The target is a BON domain-containing protein from an unclassified Streptomyces.

Target sequence: MTLYVTVATSVRSAMRNAPAHAARIASLLPGEWTARVASSEGDITLAVRGETVRPEEAREVVTAALEDPALEGWSVRDVRRLTD

Starting nanobody, numbered sequentially along the chain: EVQLVESGGGLVQPGGSLRLSCAASGVTSSDNAMGWFRQAPGKGREFVATHATYRGSDRTNYADSVKGRFTISRDNAGNSVYLQMNSLRAEDTAVYYCLFLPLRRTSSGESPSYWGQGTQVTVSS

Here is the predicted structure of the unmutated complex.
Amino acid sequence: MTLYVTVATSVRSAMRNAPAHAARIASLLPGEWTARVASSEGDITLAVRGETVRPEEAREVVTAALEDPALEGWSVRDVRRLTD
Amino acid sequence: EVQLVESGGGLVQPGGSLRLSCAASGVTSSDNAMGWFRQAPGKGREFVATHATYRGSDRTNYADSVKGRFTISRDNAGNSVYLQMNSLRAEDTAVYYCLFLPLRRTSSGESPSYWGQGTQVTVSS
Repeated sequence: MTLYVTVATSVRSAMRNAPAHAARIASLLPGEWTARVASSEGDITLAVRGETVRPEEAREVVTAALEDPALEGWSVRDVRRLTD
Repeated sequence: EVQLVESGGGLVQPGGSLRLSCAASGVTSSDNAMGWFRQAPGKGREFVATHATYRGSDRTNYADSVKGRFTISRDNAGNSVYLQMNSLRAEDTAVYYCLFLPLRRTSSGESPSYWGQGTQVTVSS
């Protein structure tokens, strides 16, 4: 199952370093989750893959990772299931 | 302060292989991520691969475009990261940048991220 988690910021300094922040978020996820990361101005999209990953669990785990002070200004905007 | 020295770029034929290396100095914590990003002309910096150690667990992540062809690894001390690039294609041509991320935060705010100067990889017949 693949979920798309969109993380967003309106803080300019965070936007400039989005690739590093995306890598940080992916590094804090559970080891059994595989994350693919794409970033654009103000947004980071994580494609989270796992056999038992649920949308509410993905939101909770990513939200907890965003508590890291280095990721101040980022928040989960959306979690979407890839539809077959 | 962390400093990064990248090496291993060059010119290679399609289907060929290269191994990139990045050595970090000034590392003070085993909880960190190292990895590779790349930037092709006219494009933004694109994620390639990361290896992270956090609270005793290791994680690797790959971009879909390189999975199965590229392998990220680290030395025993964890201060150098390598990217083995096999089955190279013209679209892999880019400047490859090493990234170092401390994963342990200070109380003073944003944790720094460290980028190398980049090494050119050119895949051309």

All structures and outcomes here are computed predictions, and none is a laboratory measurement.

The first mutant combines Ala52Ser in the binder's CDR2 with Pro112Tyr and Ser113Asp in CDR3. On the target, Ala52 contacts Ser27, Pro112 grazes Arg24, and Ser113 hydrogen-bonds to Asn17. The predicted effect is neutral, so the starting design remains the current lead. Asp113 adds a salt bridge and Tyr112 a backbone hydrogen bond, both to target Arg24, but binder Asn61 loses its bond to target Ala35, which may offset the gains.

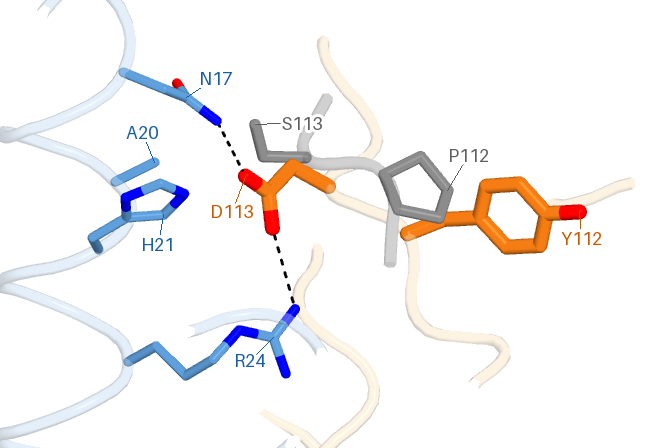
Ser113Asp and Pro112Tyr near target Asn17 and Arg24, with old side chains gray, new ones orange and target residues blue. Throughout, dashed lines are the polar contacts of just the one model drawn; the discussion ignores those that don't recur across predictions.

Arg59Ser, Leu103Trp and Arg105Gly come next. Arg59 hydrogen-bonds to the target backbone at Ser27 and Leu29, Leu103 rests against target Ser27, and Arg105 lies on the target loop at Pro69 and Ala70. The change is computed to be very unfavorable, and the binder cannot be reliably placed. Serine is probably too short to replace arginine's bonds, although any of the mutations could be responsible.

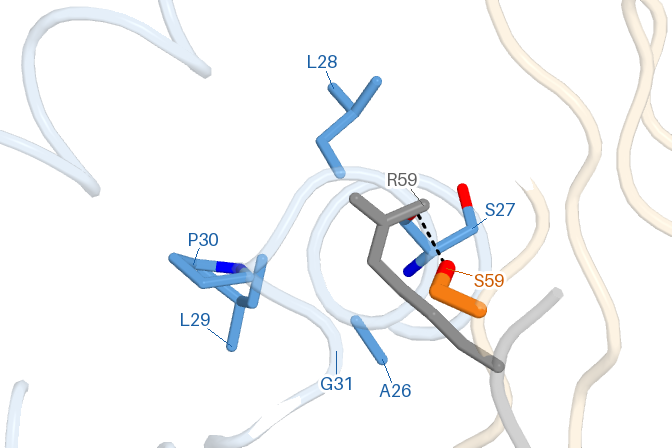
Arg59Ser beside the target stretch from Ala26 to Gly31.

Leu103Trp is then joined by Arg105Val and Ser113Phe, altering contacts with target Ser27, the Pro69 loop and Asn17. The modelled interaction gets much weaker, with no settled binding arrangement. Binder Arg59 is intact here, so CDR3 changes alone can disrupt the predicted complex.

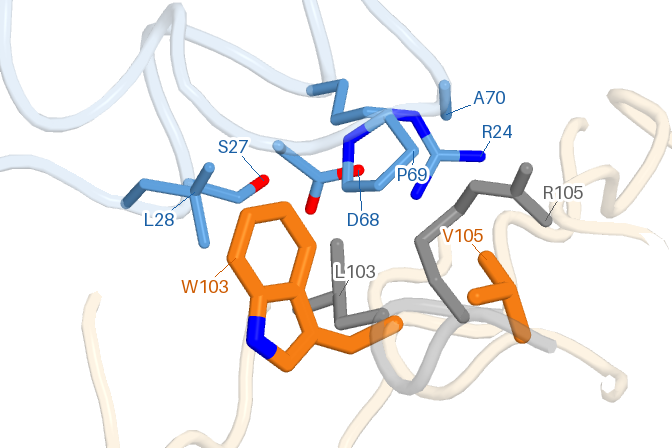
Leu103Trp and Arg105Val, overlaid on the earlier pose near target Ser27, Pro69 and Ala70.

Another mutant carries Leu103Phe, Gly109His and Ser113Arg, at positions that meet target Ser27, Pro69 (faintly) and Asn17, respectively. It is expected to be a far weaker binder, and its position on the target is uncertain. The phenyl ring may crowd the target helix, and Arg113 may repel target Arg24.

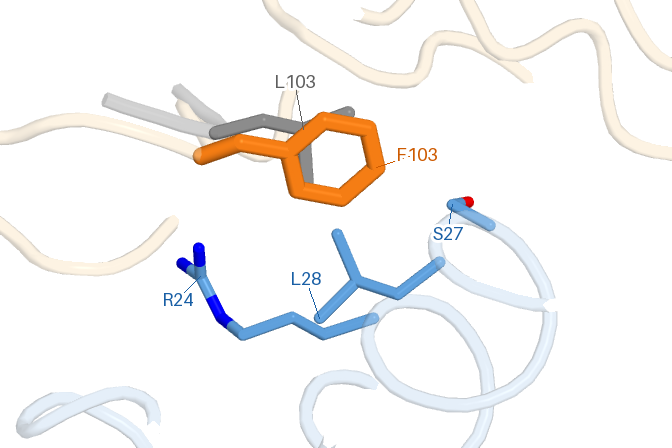
Leu103Phe, overlaid on the earlier pose beside target Arg24, Ser27 and Leu28.

Pro102Tyr, Leu103His, Pro112Tyr and Ser113Tyr put aromatic rings along CDR3. Pro102 has a backbone hydrogen bond to target Arg24, and the others lie by target Ser27, Arg24 and Asn17. The predicted effect is strongly negative. No dependable complex emerges, possibly because the helix face cannot accommodate so much bulk.

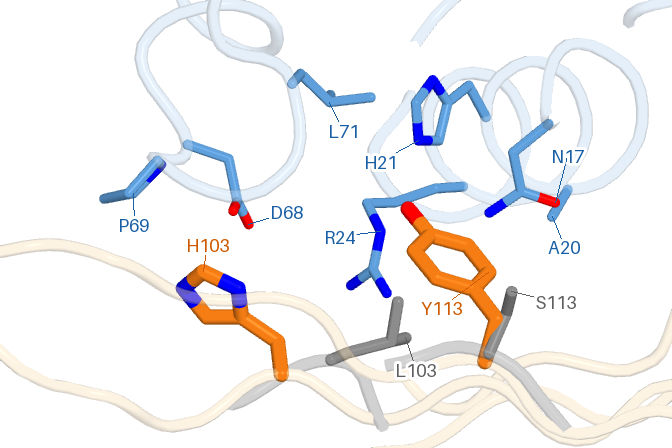
Leu103His and Ser113Tyr, overlaid on the earlier pose with target Asn17, Arg24 and Pro69.

Arg104Lys, Arg105Gln and Pro112Tyr follow. Arg104 has no stable partner, Arg105 lies against target Pro69 and Ala70, and Pro112 brushes target Arg24. This combination is computed to be favorable and becomes the current lead. Gln105 keeps the Pro69 contact and hydrogen-bonds to target Asp68, while Lys104 and Tyr112 make little contact. Pairing an amide with a carboxylate may explain the gain, but no mutation is tested alone.

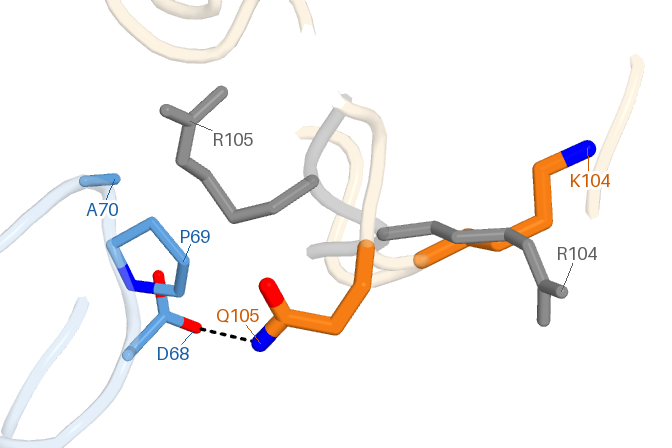
Arg105Gln and Arg104Lys by target Asp68, Pro69 and Ala70.

On this background, Tyr54Gly, Leu101Ile and Gln105Tyr change residues touching target Leu28, Ala23 and Arg24, and Asp68 and Pro69, respectively. The modelled interaction gets weaker. Ile101 keeps its helix contacts and Tyr105 hydrogen-bonds to target Arg24, but the Asp68 bond disappears and Gly54 cannot reach Leu28. Removing a ring from that hydrophobic side chain plausibly contributes.

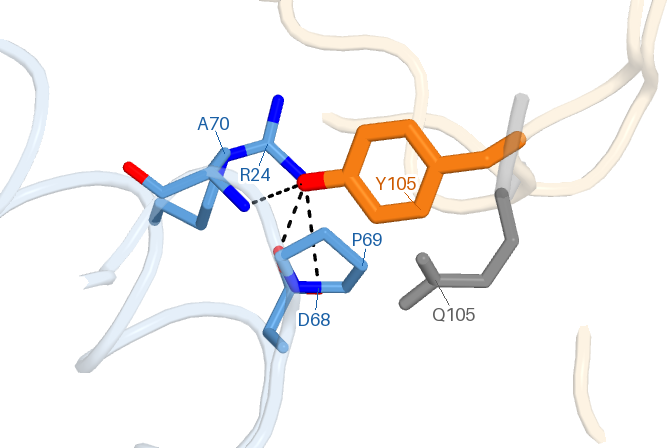
Gln105Tyr with target Arg24, Asp68 and Pro69.

Arg59Ile, Leu101Tyr, Leu103Arg and Ser113Val replace the arginine bonded to the target backbone, the leucines on target Ala23, Arg24 and Ser27, and a serine near target Asn17. A much weaker binder is expected, with no clear docking geometry. Isoleucine's side chain cannot donate hydrogen bonds, and Arg103 would bring positive charge toward target Arg24, so several causes are possible.

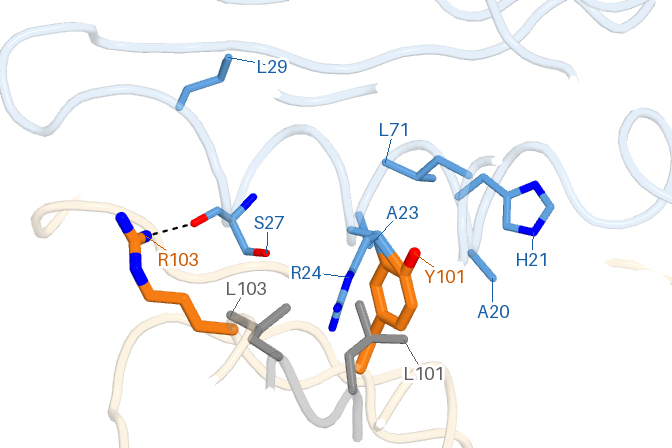
Leu101Tyr and Leu103Arg near target Ala23, Arg24 and Ser27.

The next mutant has Leu101Met, Gln105Pro, Tyr112Pro and Ser113Asp. Leu101 covers target Ala23 and Arg24, Gln105 bonds to target Asp68, and the other two make only glancing contact. The modelled interaction is essentially unchanged, and the current lead stays. Met101 keeps leucine's contacts, and a salt bridge from Asp113 to target Arg24 may compensate for the lost Asp68 bond.

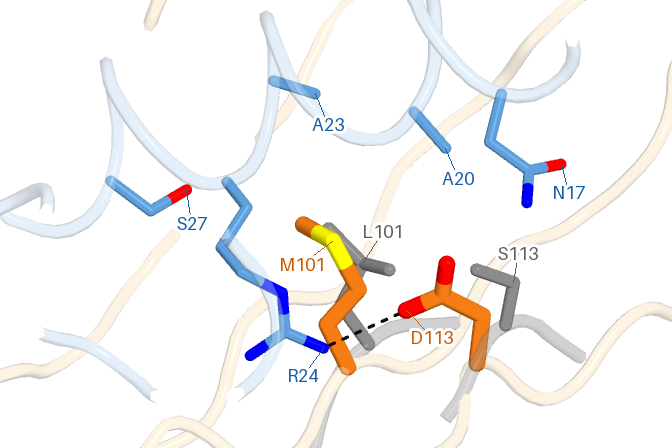
Leu101Met and Ser113Asp around target Ala20, Ala23 and Arg24.

Ser57Ile, Pro102Trp and Glu110Ile are tested together. Ser57 skims target Gly31, Pro102 bonds through its backbone to target Arg24, and Glu110 has no lasting contact. The predicted effect is strongly negative, leaving the binder's placement unresolved. As with tyrosine earlier, a large ring at position 102 may distort CDR3.

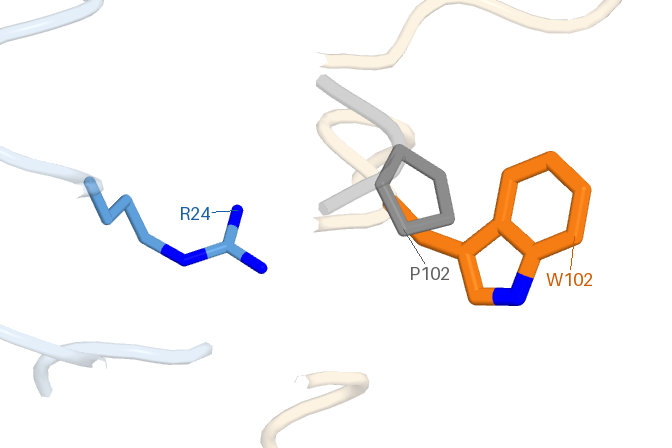
Pro102Trp next to target Arg24.

Thr50Ser, Tyr54Glu, Leu101Phe and Leu103Phe all face the target helix, where the old residues meet Ala23 (lightly), Leu28, Ala23 and Arg24, and Ser27. The set is computed to be highly unfavorable and gives no trustworthy complex. Rigid rings may fit this surface less well than leucines, and glutamate is a poor partner for target Leu28.

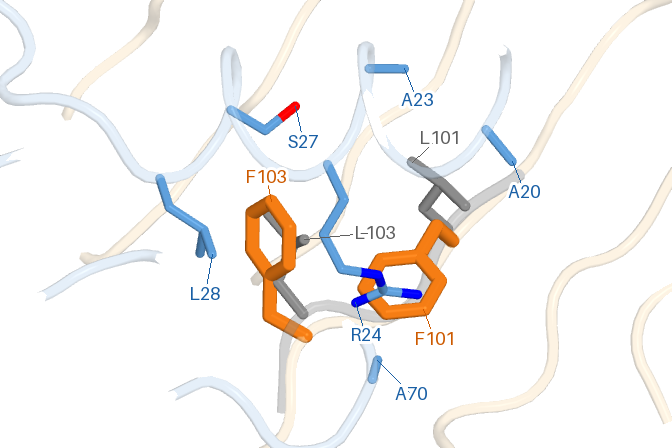
Leu101Phe and Leu103Phe, overlaid on the earlier pose along target Ala23, Arg24 and Ser27.

Ala52Ser, Leu101Met and Pro102Val alter the contact with target Ser27, the cover over target Ala23 and Arg24, and the residue whose backbone bonds to Arg24. This mutant is expected to be a stronger binder and becomes the current lead. Those contacts persist, and binder Arg59 gains bonds to the target backbone at Ala26 and Trp33. Ser52 and Met101 each appeared in neutral mutants, so valine, or the combination, may let the loops settle differently.

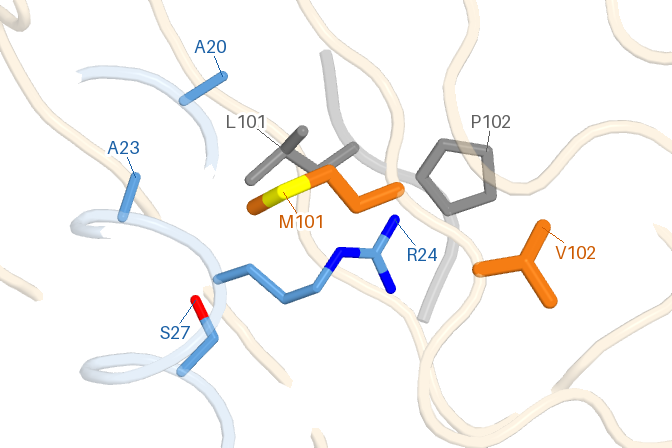
Leu101Met and Pro102Val beside target Ala23, Arg24 and Ser27.

Met101Leu, Lys104Arg, Gln105Arg and Tyr112Pro restore starting residues. In the current lead, Met101 covers target Ala23 and Arg24, while Lys104 lies against target Leu28, Ala65 and Asp68 and hydrogen-bonds to Ala64 and Asp68. Gln105 grazes target Pro69, and Tyr112 rests on Pro69 and Ala70. The modelled interaction gets far weaker. Leu101 keeps the helix contacts and Arg105 meets Pro69, but Arg104 disengages and Pro112 leaves the target loop, suggesting that positions 104 and 112 now matter.

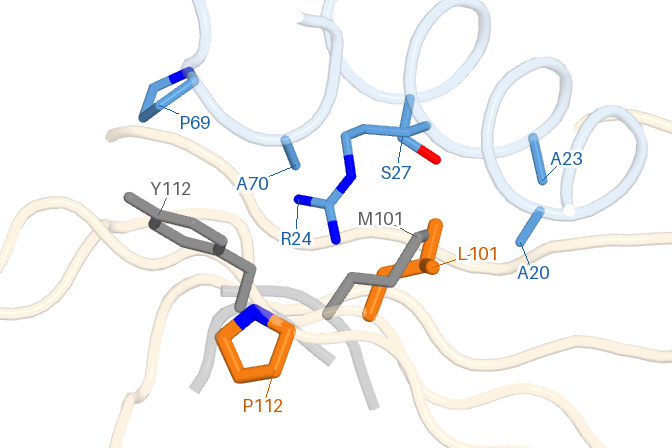
Met101Leu and Tyr112Pro with target Ala23, Arg24, Pro69 and Ala70.

A related mutant combines Ser57Arg, Met101Leu, Lys104Ser and Tyr112Pro. Ser57 lies just within reach of target Gly31, and the others hold the helix and loop contacts just described. The predicted effect is again strongly negative. Neither Arg57 nor Ser104 finds a steady partner, and Pro112 keeps only the backbone bond to target Arg24. Retaining binder Gln105 apparently cannot make up for these losses.

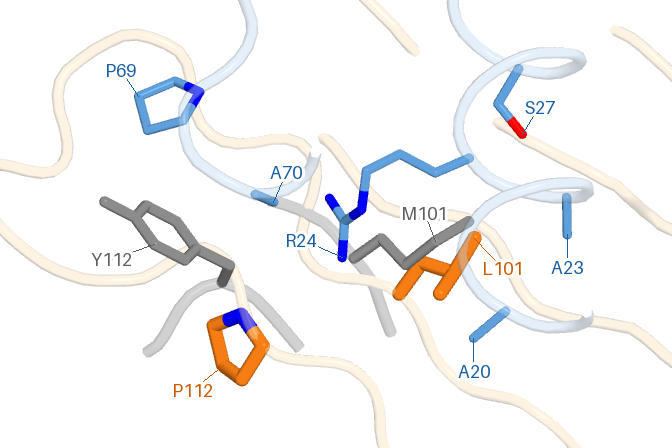
Met101Leu and Tyr112Pro near target Arg24, Ser27, Pro69 and Ala70.

Ala33Leu in CDR1 accompanies Lys104Tyr and Tyr112His. Ala33 lightly contacts target Ser27, Lys104 spans target Leu28 and Asp68, and Tyr112 covers target Pro69 and Ala70. These mutations are computed to be very unfavorable, with no well-defined complex. Tyrosine may be too broad for the space that lysine occupies, though the other changes could also interfere.

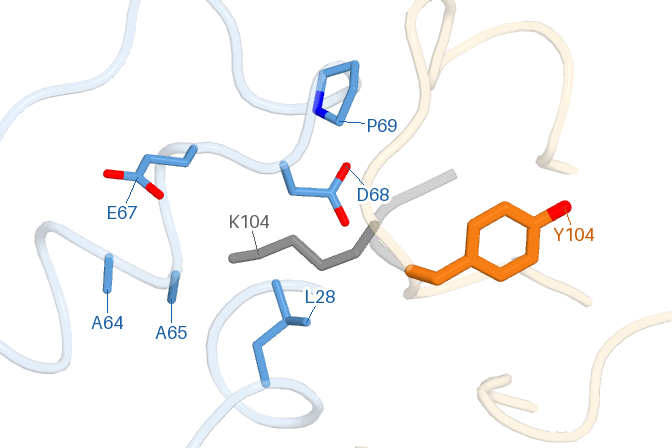
Lys104Tyr, overlaid on the earlier pose among target Leu28, Ala64, Ala65 and Asp68.

Tyr54Trp, Lys104Arg and Ser113Pro replace two residues touching target Leu28 and a serine that now hydrogen-bonds to target Arg24. The result is expected to be a much weaker binder and cannot be placed with confidence. Proline removes a hydroxyl, tryptophan adds bulk, and arginine's flat guanidinium group may not fit where lysine does, despite their shared charge.

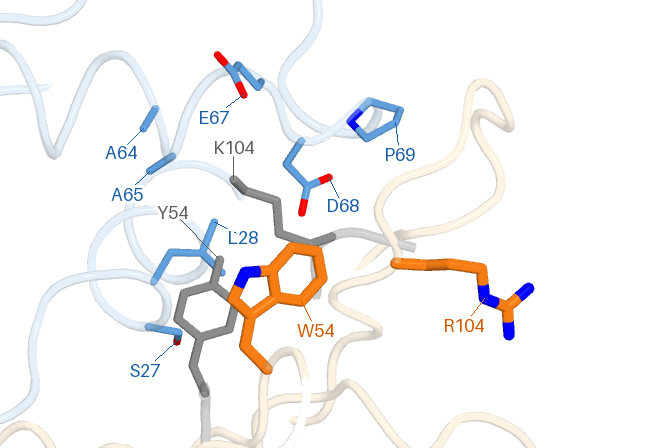
Lys104Arg and Tyr54Trp near target Leu28, Ala64 and Asp68.

Met101Leu, Val102Pro and Lys104Ser change two residues at target Arg24 and the lysine that reaches target Ala64 and Asp68. The modelled interaction gets weaker. Leu101 and Pro102 preserve their positions' contacts, whereas Ser104, probably too short, loses them. The decline is smaller than in the earlier Ser104 mutant, perhaps because binder Tyr112 remains, although positions 57 and 102 also differ.

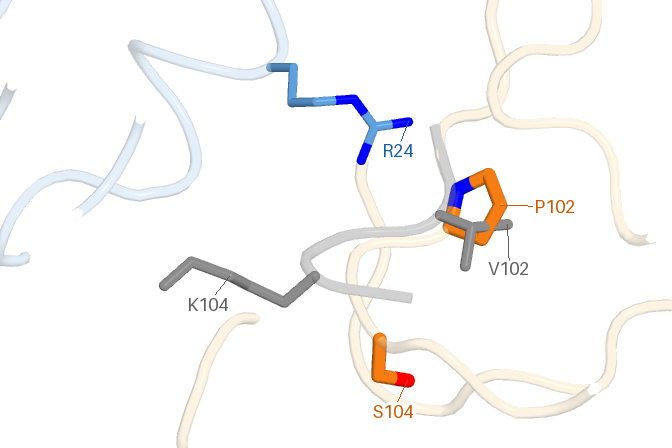
Lys104Ser and Val102Pro with target Arg24, the old binder overlaid on the new pose.

Asp58Gly, Gly109Ser, Ser111Pro and Ser113Asp are introduced together. Asp58 brushes target Gly31, Gly109 and Ser111 lack stable contacts, and Ser113 hydrogen-bonds to target Arg24. The predicted effect is positive, making this the current lead. Asp113 forms a salt bridge with Arg24, while the other new residues make no steady contact. Binder Ser52 gains a bond to the backbone of target Ser27, and binder Asn61 and Leu103 reach target Ala26 and Arg24. The charge pair may help, but Asp113 also appeared in neutral mutants, so loop shape may contribute too.

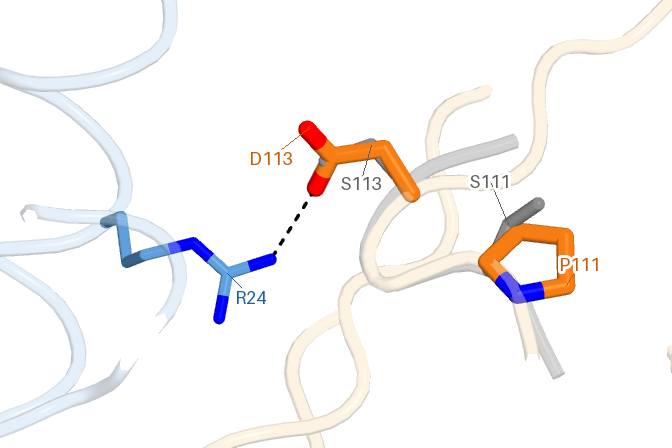
Ser113Asp and Ser111Pro beside target Arg24.

This last mutant is the best design overall and is expected to be a far stronger binder than the start. It carries Ala52Ser, Asp58Gly, Leu101Met, Pro102Val, Arg104Lys, Arg105Gln, Gly109Ser, Ser111Pro, Pro112Tyr and Ser113Asp.

Final sequence: EVQLVESGGGLVQPGGSLRLSCAASGVTSSDNAMGWFRQAPGKGREFVATHSTYRGSGRTNYADSVKGRFTISRDNAGNSVYLQMNSLRAEDTAVYYCLFMVLKQTSSSEPYDYWGQGTQVTVSS

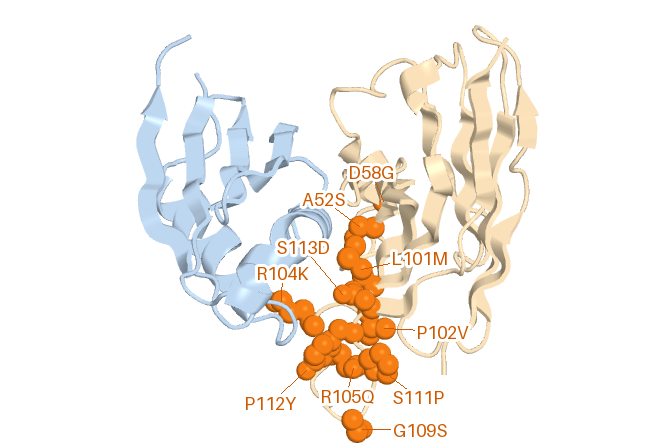
The final complex, with the target pale blue, the binder pale orange and side chains that differ from the start as orange spheres.

The predictions favor a binder that covers the target helix from Pro19 to Leu28 with nonpolar side chains: framework Phe37 and Phe47, Tyr54 in CDR2, and nonaromatic Met101 and Leu103 in CDR3. Target Arg24 is a focus for polar contacts, with backbone hydrogen bonds from binder Val102 and Tyr112 and a salt bridge from Asp113. On one flank, the binder's small Ser52 and long Arg59 bond to the target backbone, and its Asp64 pairs with target Arg36. On the other, the models favor a slender lysine at 104, between target Leu28 and the Ala64 to Asp68 segment, and a tyrosine at 112 over target Pro69 and Ala70.

The predictions disfavor mutants with aromatic rings at binder positions 101 to 103, with aromatic, nonpolar or positive residues at 113, or with replacements for Tyr54, Arg59, Leu103 or Lys104. Because the mutations always come in groups, these preferences are inferred from recurring patterns.